# Side-chain variants of a nanobody directed at a DUF2849 domain-containing protein

The starting design is a 115-residue nanobody (VHH) that rests against a DUF2849 domain-containing protein from Hyphomicrobiales, using all three complementarity-determining regions (CDRs) and part of its framework. None of the binders described here has been made or assayed: structures and outcomes alike are computed.

Target sequence: MKRDAKAAIPQVLTANDLHSGLVVFRTPAGEWSTHINAAEVVDTPEAAAVLTEAGAEDERRNLVVGAYLVNVKREEDAIVPLVLREAIRAAGGPTAGTSVALAHAPSVS

Starting binder sequence: QLQLVESGGGLVQAGGSMRLSCAASRNVPFPYEGWHRQAPGKQRELVAKILLDEIYYADSVKGRFTISRDNTKNTVYLQMNSLKVEDTAVYYCAAIEDEERRLYWGQGTQVTVSS

A model of the two together, with the target as the first chain:
């Protein structure tokens, strides 16, 4: 069949940091970064499911809120969301050309 | 700016029911809408969410609570049945709006379940 169930549009996992509210992206190291170019990119349904479950676990641990996959494309060294509103926040939004990987801190005060 | 306003909290006896509402001030898409709760001295915890039209419940509330959305009123509900004393908490609604992916919280509404 022309439609291969194994092929998927590349995706990254995004969420909002629970404490700061900042838009963040899950990295291959299992951290959350404000920089989309640090994100882990998955391009099979199996890898997407693993990443989704990892995000759900981080949400259960109260580290982030609303973790979900965003469709992206690669342009050289850049990860660019396919949907304009996601691209504006990640690639062309208010980040002044810098991003800081967010260190997960205990959410207990 | 987007505002979320919770209502419907109060005092209820164990075994009772209560419905919380969260009204959004703008009619925009929300990829995330959820209810979280925080008991005194505890961390805020997820109770129920709608994420990209898929619903999730925390294990502690499955079968007792139901989340739903009325898109015509920009309102999300949490129907809470068979309430237990351990459900006592301040309940917060949360939403992530689609345009800037900003996370918004309501002011919180107190739910007190008495034995």
């Amino acid at each position: 069949m022309k439609r291969d169930a194994k092929a998927a549009i590349p995706q990254v996992l995004t969420a909002n940091d629970l404490h700061s509210g900042l838009v963040v992206f899950r990295t291959p190291a299992g951290e959350w970064s404000t920089h989309i170019n640090a994100a882990e990119v998955v391009d099979t349904p199996e890898a997407a499911a693993v990443l989704t479950e990892a995000g759900a676990e981080d949400e259960r641990r109260n580290l982030v809120v609303g973790a979900y996959l965003v469709n992206v494309k690669r342009e050289e060294d850049a990860i660019v969301p396919l949907v304009l509103r996601e691209a504006i926040r990640a690639a062309g939004g208010p980040t002044a050309g810098t991003s800081v990987a967010l260190a997960h801190a205990p959410s207990v005060s | 700016q987007l505002q979320l306003v919770e209502s419907g909290g109060g005092l209820v006896q164990a075994g009772g029911s209560m419905r919380l509402s969260c009204a959004a001030s703008r009619n925009v898409p929300f990829p995330y809408e959820g209810w979280h709760r925080q008991a005194p001295g505890k961390q805020r915890e997820l109770v129920a969410k709608i994420l990209l039209d898929e619903i999730y419940y925390a294990d502690s509330v499955k079968g007792r609570f139901t989340i739903s959305r009325d898109n015509t009123k920009n309102t999300v509900y949490l129907q809470m049945n068979s309430l237990k004393v351990e459900d006592t908490a301040v309940y917060y609604c949360a939403a992530i709006e689609d345009e800037e992916r900003r996370l918004y919280w309501g002011q919180g509404t107190q739910v007190t379940v008495s034995s």

Residues are numbered sequentially along each chain, without an antibody numbering scheme. Binder Y32 in CDR1 lies against target loop residues V65 and G66. In CDR2, binder K49 forms a salt bridge with target E59, and binder L52 meets target Y68. Framework residue R44 makes a backbone hydrogen bond to target N62.

In CDR3, binder I96 and L103 both contact target N16 and V65, and binder D98 pairs with target R85. Binder R101 hydrogen-bonds to target N16 and Y68 and lies alongside target R89.

Each candidate is built on, and compared with, the best design so far, called the baseline.

## 1. E99D

With E99D in place, the complex is predicted to hold together about as well as before. Binder E99 in CDR3 only grazes target R85, whereas the shorter aspartate forms a salt bridge with it. The pair may add little because binder D98 already engages that arginine in the baseline. The substitution is not carried forward.

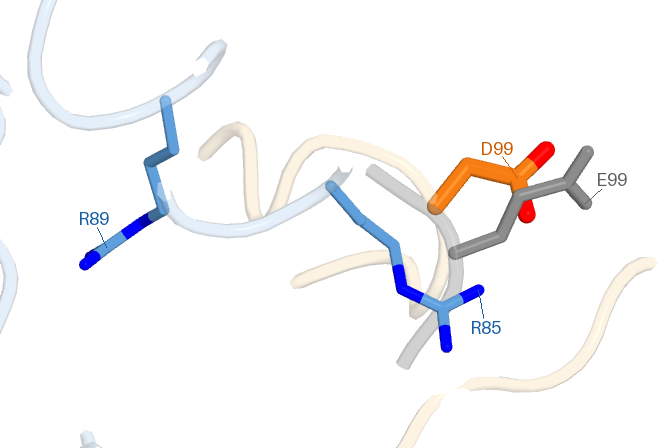
Binder E99D near target R85 and R89, with the old side chain in gray, the new one in orange and target residues in blue. Each close-up shows one of several predicted models, with close polar atoms joined by dashes; the discussion ignores those that don't recur across predictions.

## 2. L52Y

With L52Y, the modelled complex seems about as tightly bound as the baseline. The CDR2 leucine rests against target Y68, while the tyrosine finds no lasting partner. This suggests that the leucine's contact contributes little in the starting pose. The baseline is unchanged.

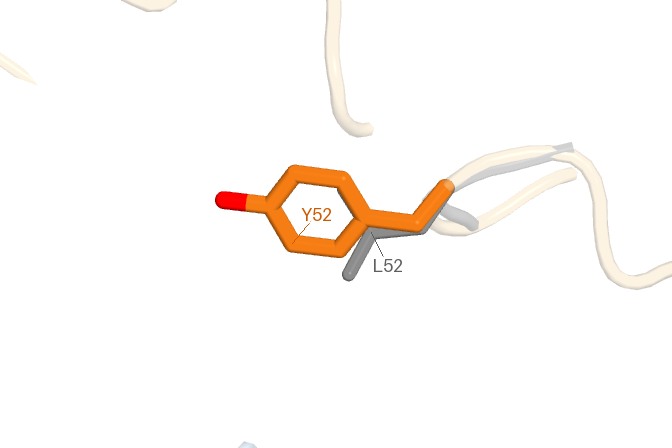
Binder L52Y, with the old binder overlaid on the new pose and no target residue near enough to be drawn.

## 3. K49L and L103I

Taken together, K49L and L103I are a predicted setback. In the baseline, binder K49 pairs with target E59, and binder L103 fits against target N16, G21 and V65. Leucine cannot form the salt bridge, and isoleucine branches closer to the backbone, which may spoil the fit. The variant cannot be placed reliably, and either substitution could be responsible. Neither is kept.

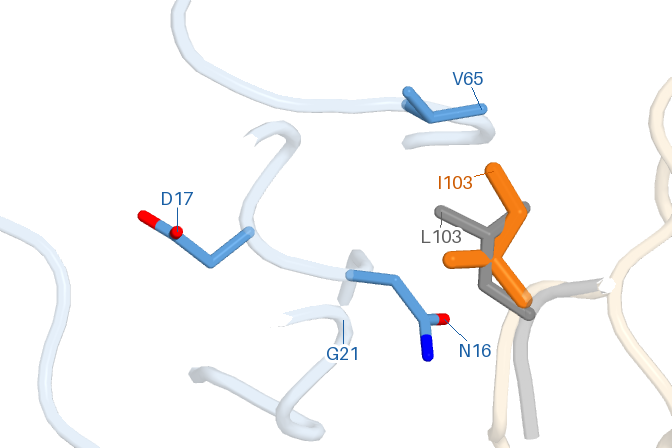
Binder L103I overlaid on the earlier design's pose, beside target N16, D17, G21 and V65.

## 4. L52I and R101L

Following L52I and R101L, the complex shows severely impaired predicted binding. L52I reshapes the side chain that meets target Y68. R101L removes the polar tip of a CDR3 residue that hydrogen-bonds to target N16 and Y68. No dependable binding mode emerges, so new contacts are unknown and the loss cannot be assigned to either position. Both substitutions are dropped.

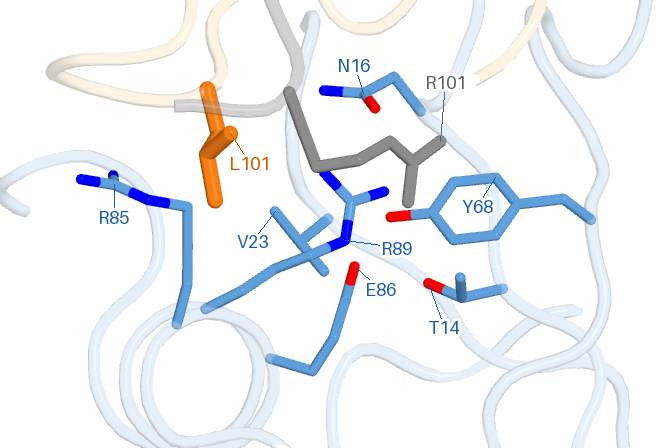
Binder R101L among target residues including N16, Y68, R85 and R89.

## 5. Y32N and E100D

As long as Y32N and E100D are included, the binder is expected to fall far short of the baseline. Asparagine replaces the ring that covers target V65 and G66, while E100D shortens a CDR3 side chain that only brushes target R89. Losing the ring seems the likelier cause, but the substitutions are not separated and the variant's placement is uncertain. Neither is retained.

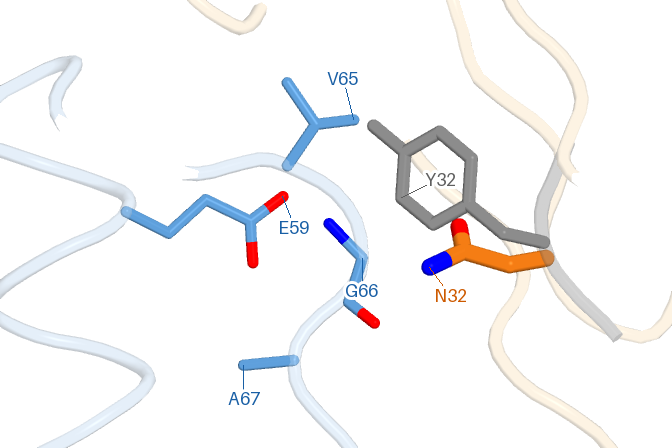
Binder Y32N superposed on the earlier design's pose, with target E59, V65, G66 and A67.

## 6. P31W and R101E

The predicted effect of P31W and R101E on target engagement is a large reduction. Binder P31 in CDR1 has no persistent target contact, but tryptophan adds bulk and lifts proline's backbone constraint. Glutamate at binder position 101 could in principle complement target R89, yet it lacks arginine's reach and hydrogen-bond donors. Without a trustworthy pose the cause remains open, and the baseline stands.

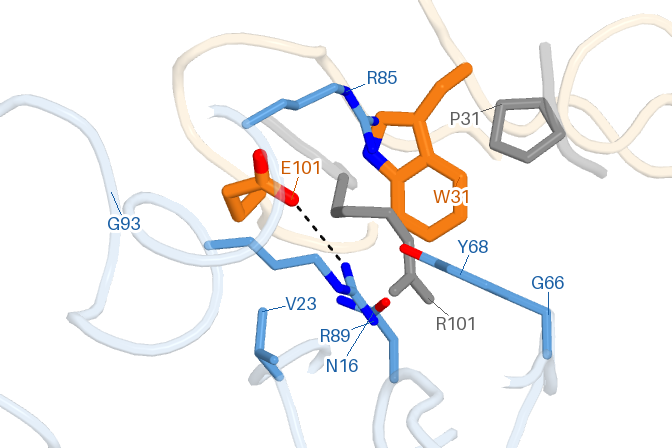
Binder R101E and P31W, with target residues including N16, G66, Y68, R85 and R89.

## 7. L52R

Owing to L52R, the complex is predicted to weaken. A long, charged side chain replaces the leucine beside target Y68, and the binder no longer takes up a well-defined position. Since L52Y gives up the same contact without penalty, the cost probably comes from arginine itself, perhaps from its charge. Leucine stays.

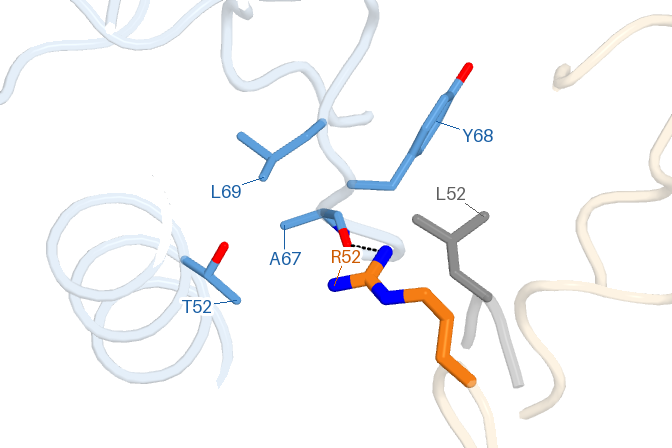
Binder L52R near target T52, A67, Y68 and L69.

## 8. L51A

With L51A, the modelled complex seems more loosely bound. Binder L51 in CDR2 makes only glancing contact with target G66 and A67, and the alanine variant has no reliable placement. So light a contact does not readily explain the loss, although the leucine might also support its own loop. The substitution is discarded.

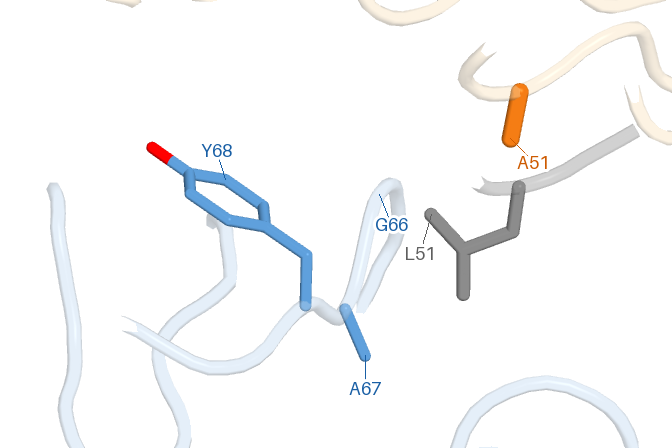
Binder L51A beside target G66, A67 and Y68.

## 9. R101K

In summary, R101K is a large predicted improvement. Lysine keeps the backbone hydrogen bond to target N16 and still lies against target R89. It gives up arginine's other hydrogen bonds to target N16 and Y68, but also the close approach of like charges at target R89.

The pose shifts, and binder R102 now hydrogen-bonds to the backbone of target S20. Binder L103 gains contact with target L18 and a main-chain hydrogen bond with target G21. Reduced repulsion and better seating of CDR3 plausibly outweigh the lost bonds. This candidate becomes the baseline.

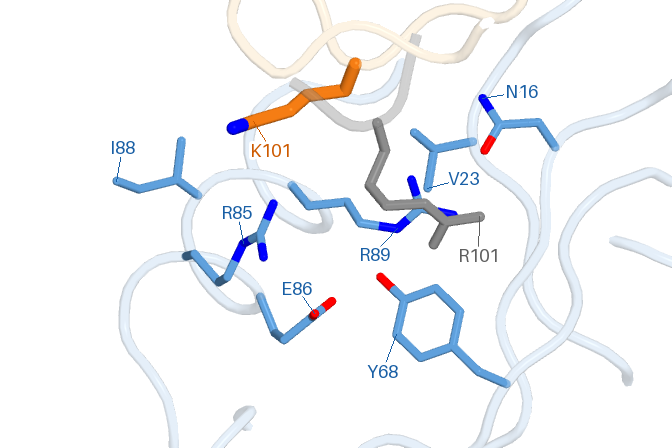
Binder R101K among target residues including N16, Y68, I88 and R89.

## 10. Y32S

Following Y32S, predicted binding is greatly impaired. Serine is too small to cover target V65 and G66 as tyrosine does, and the variant's position on the target is unresolved. Glycine leaves the backbone exposed for a flat ring to lie on, which may be why a small polar residue substitutes poorly. Tyrosine is retained.

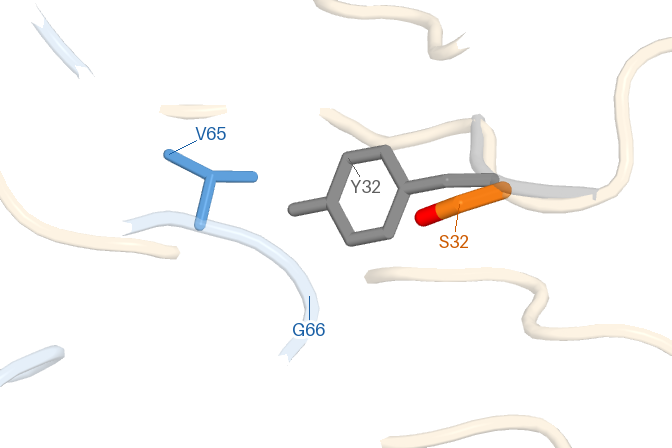
Binder Y32S overlaid on the earlier design's pose, next to target V65 and G66.

## 11. I96V and E100T

When I96V and E100T are included, the binder is expected to outbind the baseline. At CDR3 position 96, valine preserves isoleucine's contact with target N16 using a smaller branched side chain. At binder position 100, neither glutamate nor the uncharged threonine touches the target consistently. These contacts do not explain the gain, and neither substitution can be credited alone. Both join K101 in the new baseline.

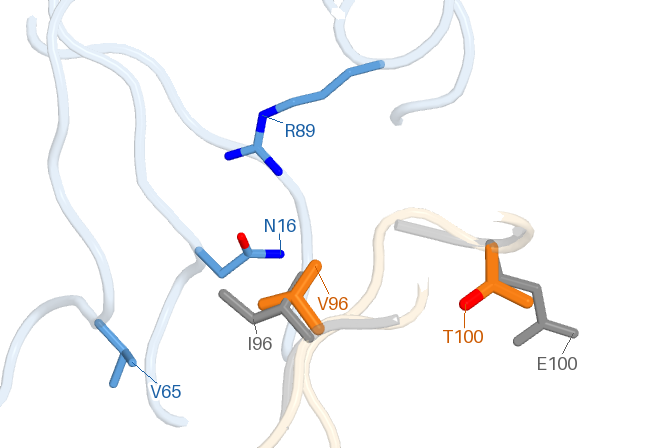
Binder I96V and E100T, with target N16, V65 and R89.

## 12. P31T

The computed effect of P31T is sharply reduced target engagement. Threonine reaches target Y68, whereas proline has no stable contact, and the pose shifts. Binder K101 gains a hydrogen bond to target Y68 and a salt bridge with target E86, but leaves target I88. Binder R102 and L103 lose their hydrogen bonds to the backbone of target S20 and G21.

Proline may hold CDR1 in a shape compatible with the baseline's seating, for which the new contacts appear to be a poor exchange. P31T is not adopted.

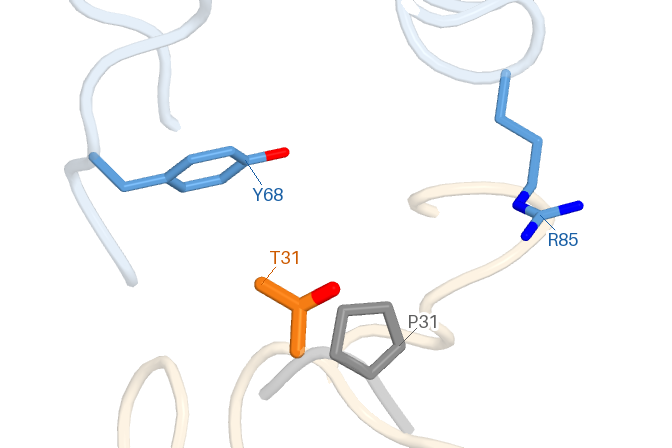
Binder P31T with target Y68 and R85.

## 13. Y32F

Owing to Y32F, the modelled complex weakens markedly. Phenylalanine still covers target V65 and G66, but the binder shifts. Only the hydroxyl is removed, so a ring alone appears insufficient. The hydroxyl may help orient the ring or neighboring loops, though the target contacts do not reveal its role. The baseline keeps tyrosine.

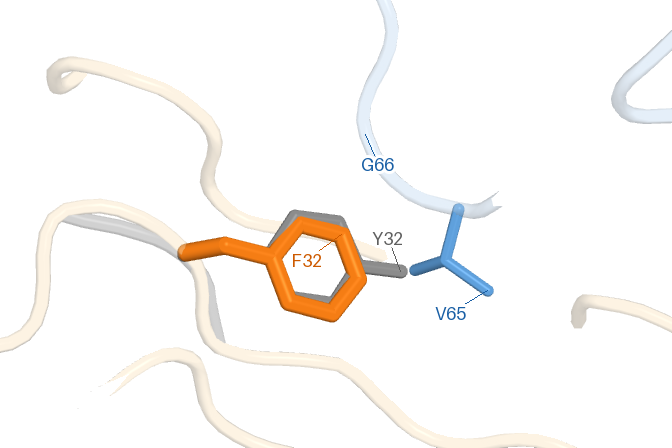
Binder Y32F beside target V65 and G66.

## 14. L51F and R102P

With L51F and R102P, the complex is predicted to be far more loosely bound. In the current baseline, binder L51 nestles against target G66 and Y68, and binder R102 hydrogen-bonds to the backbone of target S20. Phenylalanine may crowd the first site, while proline cannot donate a hydrogen bond and may bend CDR3. No credible pose distinguishes these possibilities, and both substitutions are set aside.

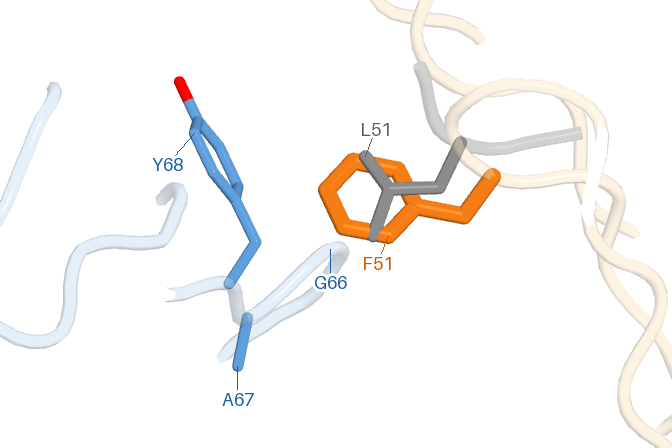
Binder L51F near target G66, A67 and Y68.

## 15. K101F

Overall, K101F is a predicted improvement. Like lysine, phenylalanine makes the backbone hydrogen bond to target N16 and lies against target helix residues I88 and R89. The salt bridge between binder D98 and target R85, present at the start but absent from the baseline, returns.

An uncharged ring probably suits this patch because it can cover the isoleucine and the aliphatic stem of the arginine without adding positive charge. The new baseline carries F101 together with V96 and T100.

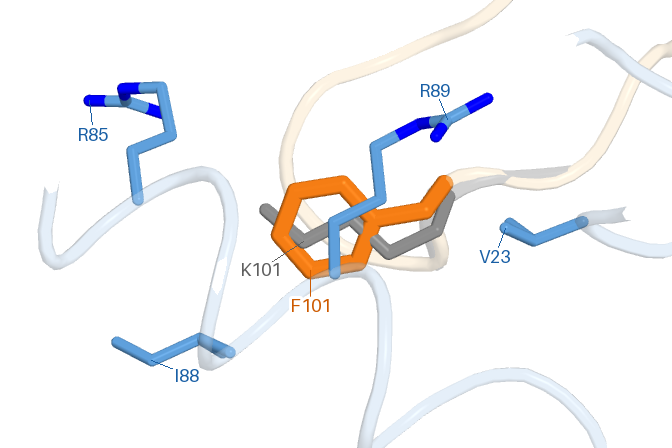
Binder K101F with target V23, R85, I88 and R89.

## 16. L52F and F101R

Following L52F and F101R, computed binding is heavily impaired. Binder F52 maintains the contact with target Y68. In a shifted pose, binder R101 keeps the backbone bond to target N16 and pairs with target E86, but it loses contact with target I88 and brings its charge near target R85 and R89. Repulsion would agree with candidates 9 and 15, although L52F may share the responsibility. Neither substitution is kept.

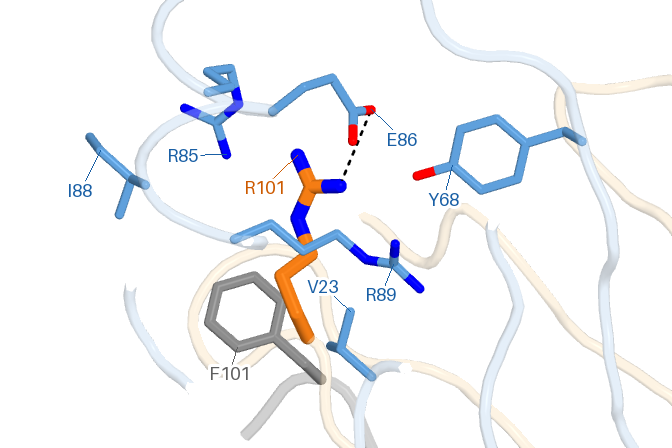
Binder F101R among target residues including R85, E86, I88 and R89.

## 17. K49Q and L103M

As long as it carries K49Q and L103M, the binder is expected to underperform the baseline by a wide margin. Glutamine reduces the salt bridge with target E59 to a hydrogen bond. Methionine still touches target L18, G21 and V65, but lacks leucine's contact with target N16 and its main-chain bond with target G21.

Binder W105 also loses its hydrogen bond to the backbone of target L18, while binder F101 gains contact with target R85. Weaker charge pairing and looser backbone attachment could both contribute. The baseline is unchanged.

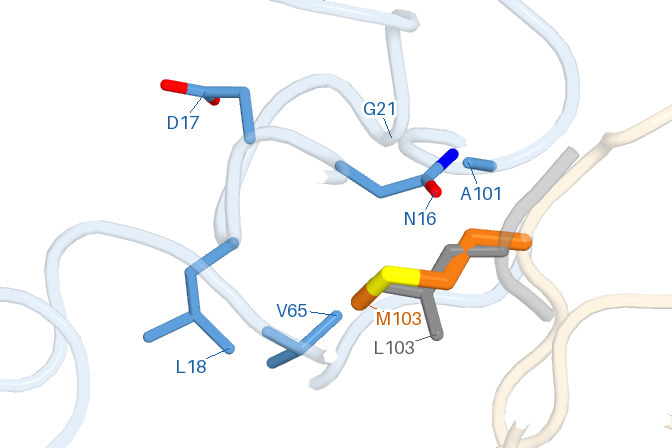
Binder L103M, with the old binder overlaid on the new pose, near target residues including N16, L18, G21 and V65.

## 18. D98R

The predicted effect of D98R is reduced target engagement relative to the baseline. The salt bridge with target R85 gives way to two arginines lying side by side. Binder F101 also comes to touch target R85, but the added packing apparently fails to offset the change from attraction to repulsion. Aspartate is retained.

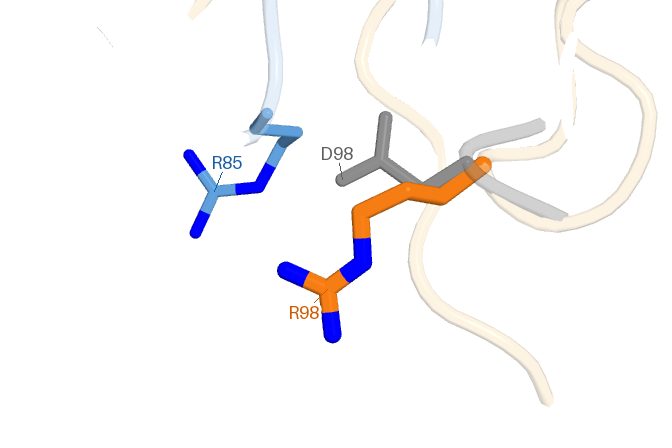
Binder D98R beside target R85.

## 19. L103R

Owing to L103R, the complex is predicted to weaken greatly. Leucine sits among target N16, L18, G21 and V65. The arginine variant adopts a different pose, in which the new residue lies against target G92 and G93 and hydrogen-bonds to the backbone of target A91 and G93. The original, largely nonpolar site probably cannot accommodate a long charged side chain. The substitution is not carried forward.

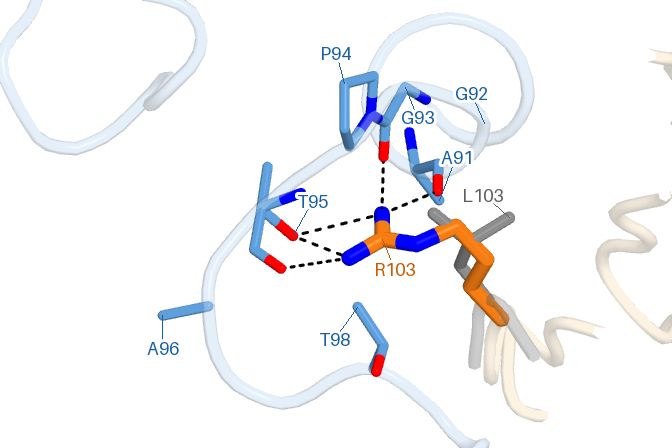
Binder L103R, with the old binder superposed on the new pose, near target residues including A91, G92 and G93.

## The final design

Candidate 15 is the best design of the series. It differs from the start by I96V, E100T and R101F, is predicted to bind far better, and has a confidently modelled interface.

Final binder sequence: QLQLVESGGGLVQAGGSMRLSCAASRNVPFPYEGWHRQAPGKQRELVAKILLDEIYYADSVKGRFTISRDNTKNTVYLQMNSLKVEDTAVYYCAAVEDETFRLYWGQGTQVTVSS

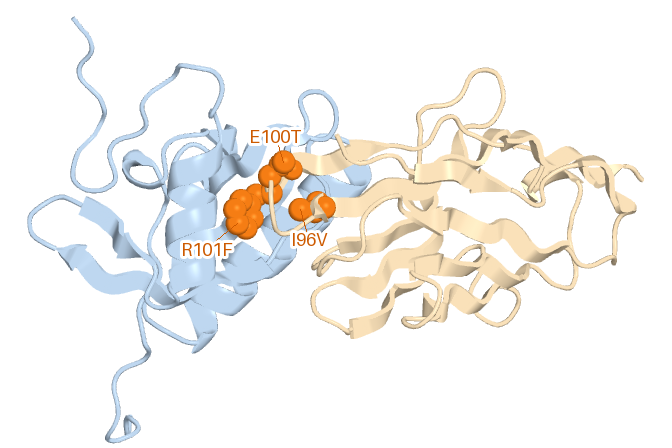
The whole final complex, with the target in pale blue, the binder in pale orange and the side chains that differ from the start as orange spheres.

## What the predictions favor against this target

The predictions favor a CDR3 seated along the target segment from N16 to L22. Leucine at binder position 103 combines nonpolar packing with a main-chain hydrogen bond to target G21. Around it, binder V96 meets target N16, binder R102 rests on target L22, and framework W105 engages target L18. The small binder residues V96 and T100 are favored as a pair, with their separate contributions unknown.

Beside target R85, I88 and R89, the preferred arrangement is an acid at binder position 98 and an uncharged ring at 101, where phenylalanine ranks above lysine and lysine above arginine.

The target stretch from E59 to Y68 is met by a tyrosine at binder position 32, leucines at 51 and 52, and a lysine at 49 that pairs with target E59. Framework Q43 and R44 add hydrogen bonds to target N62. Proline is favored at binder position 31, probably for loop shape.

The predictions argue against arginine at binder positions 52, 98, 101 and 103, against trimming binder L51 to alanine, and against replacing binder Y32, even with phenylalanine. They also disfavor new side-chain contacts gained at the expense of the hydrogen bonds between CDR3 and the target backbone.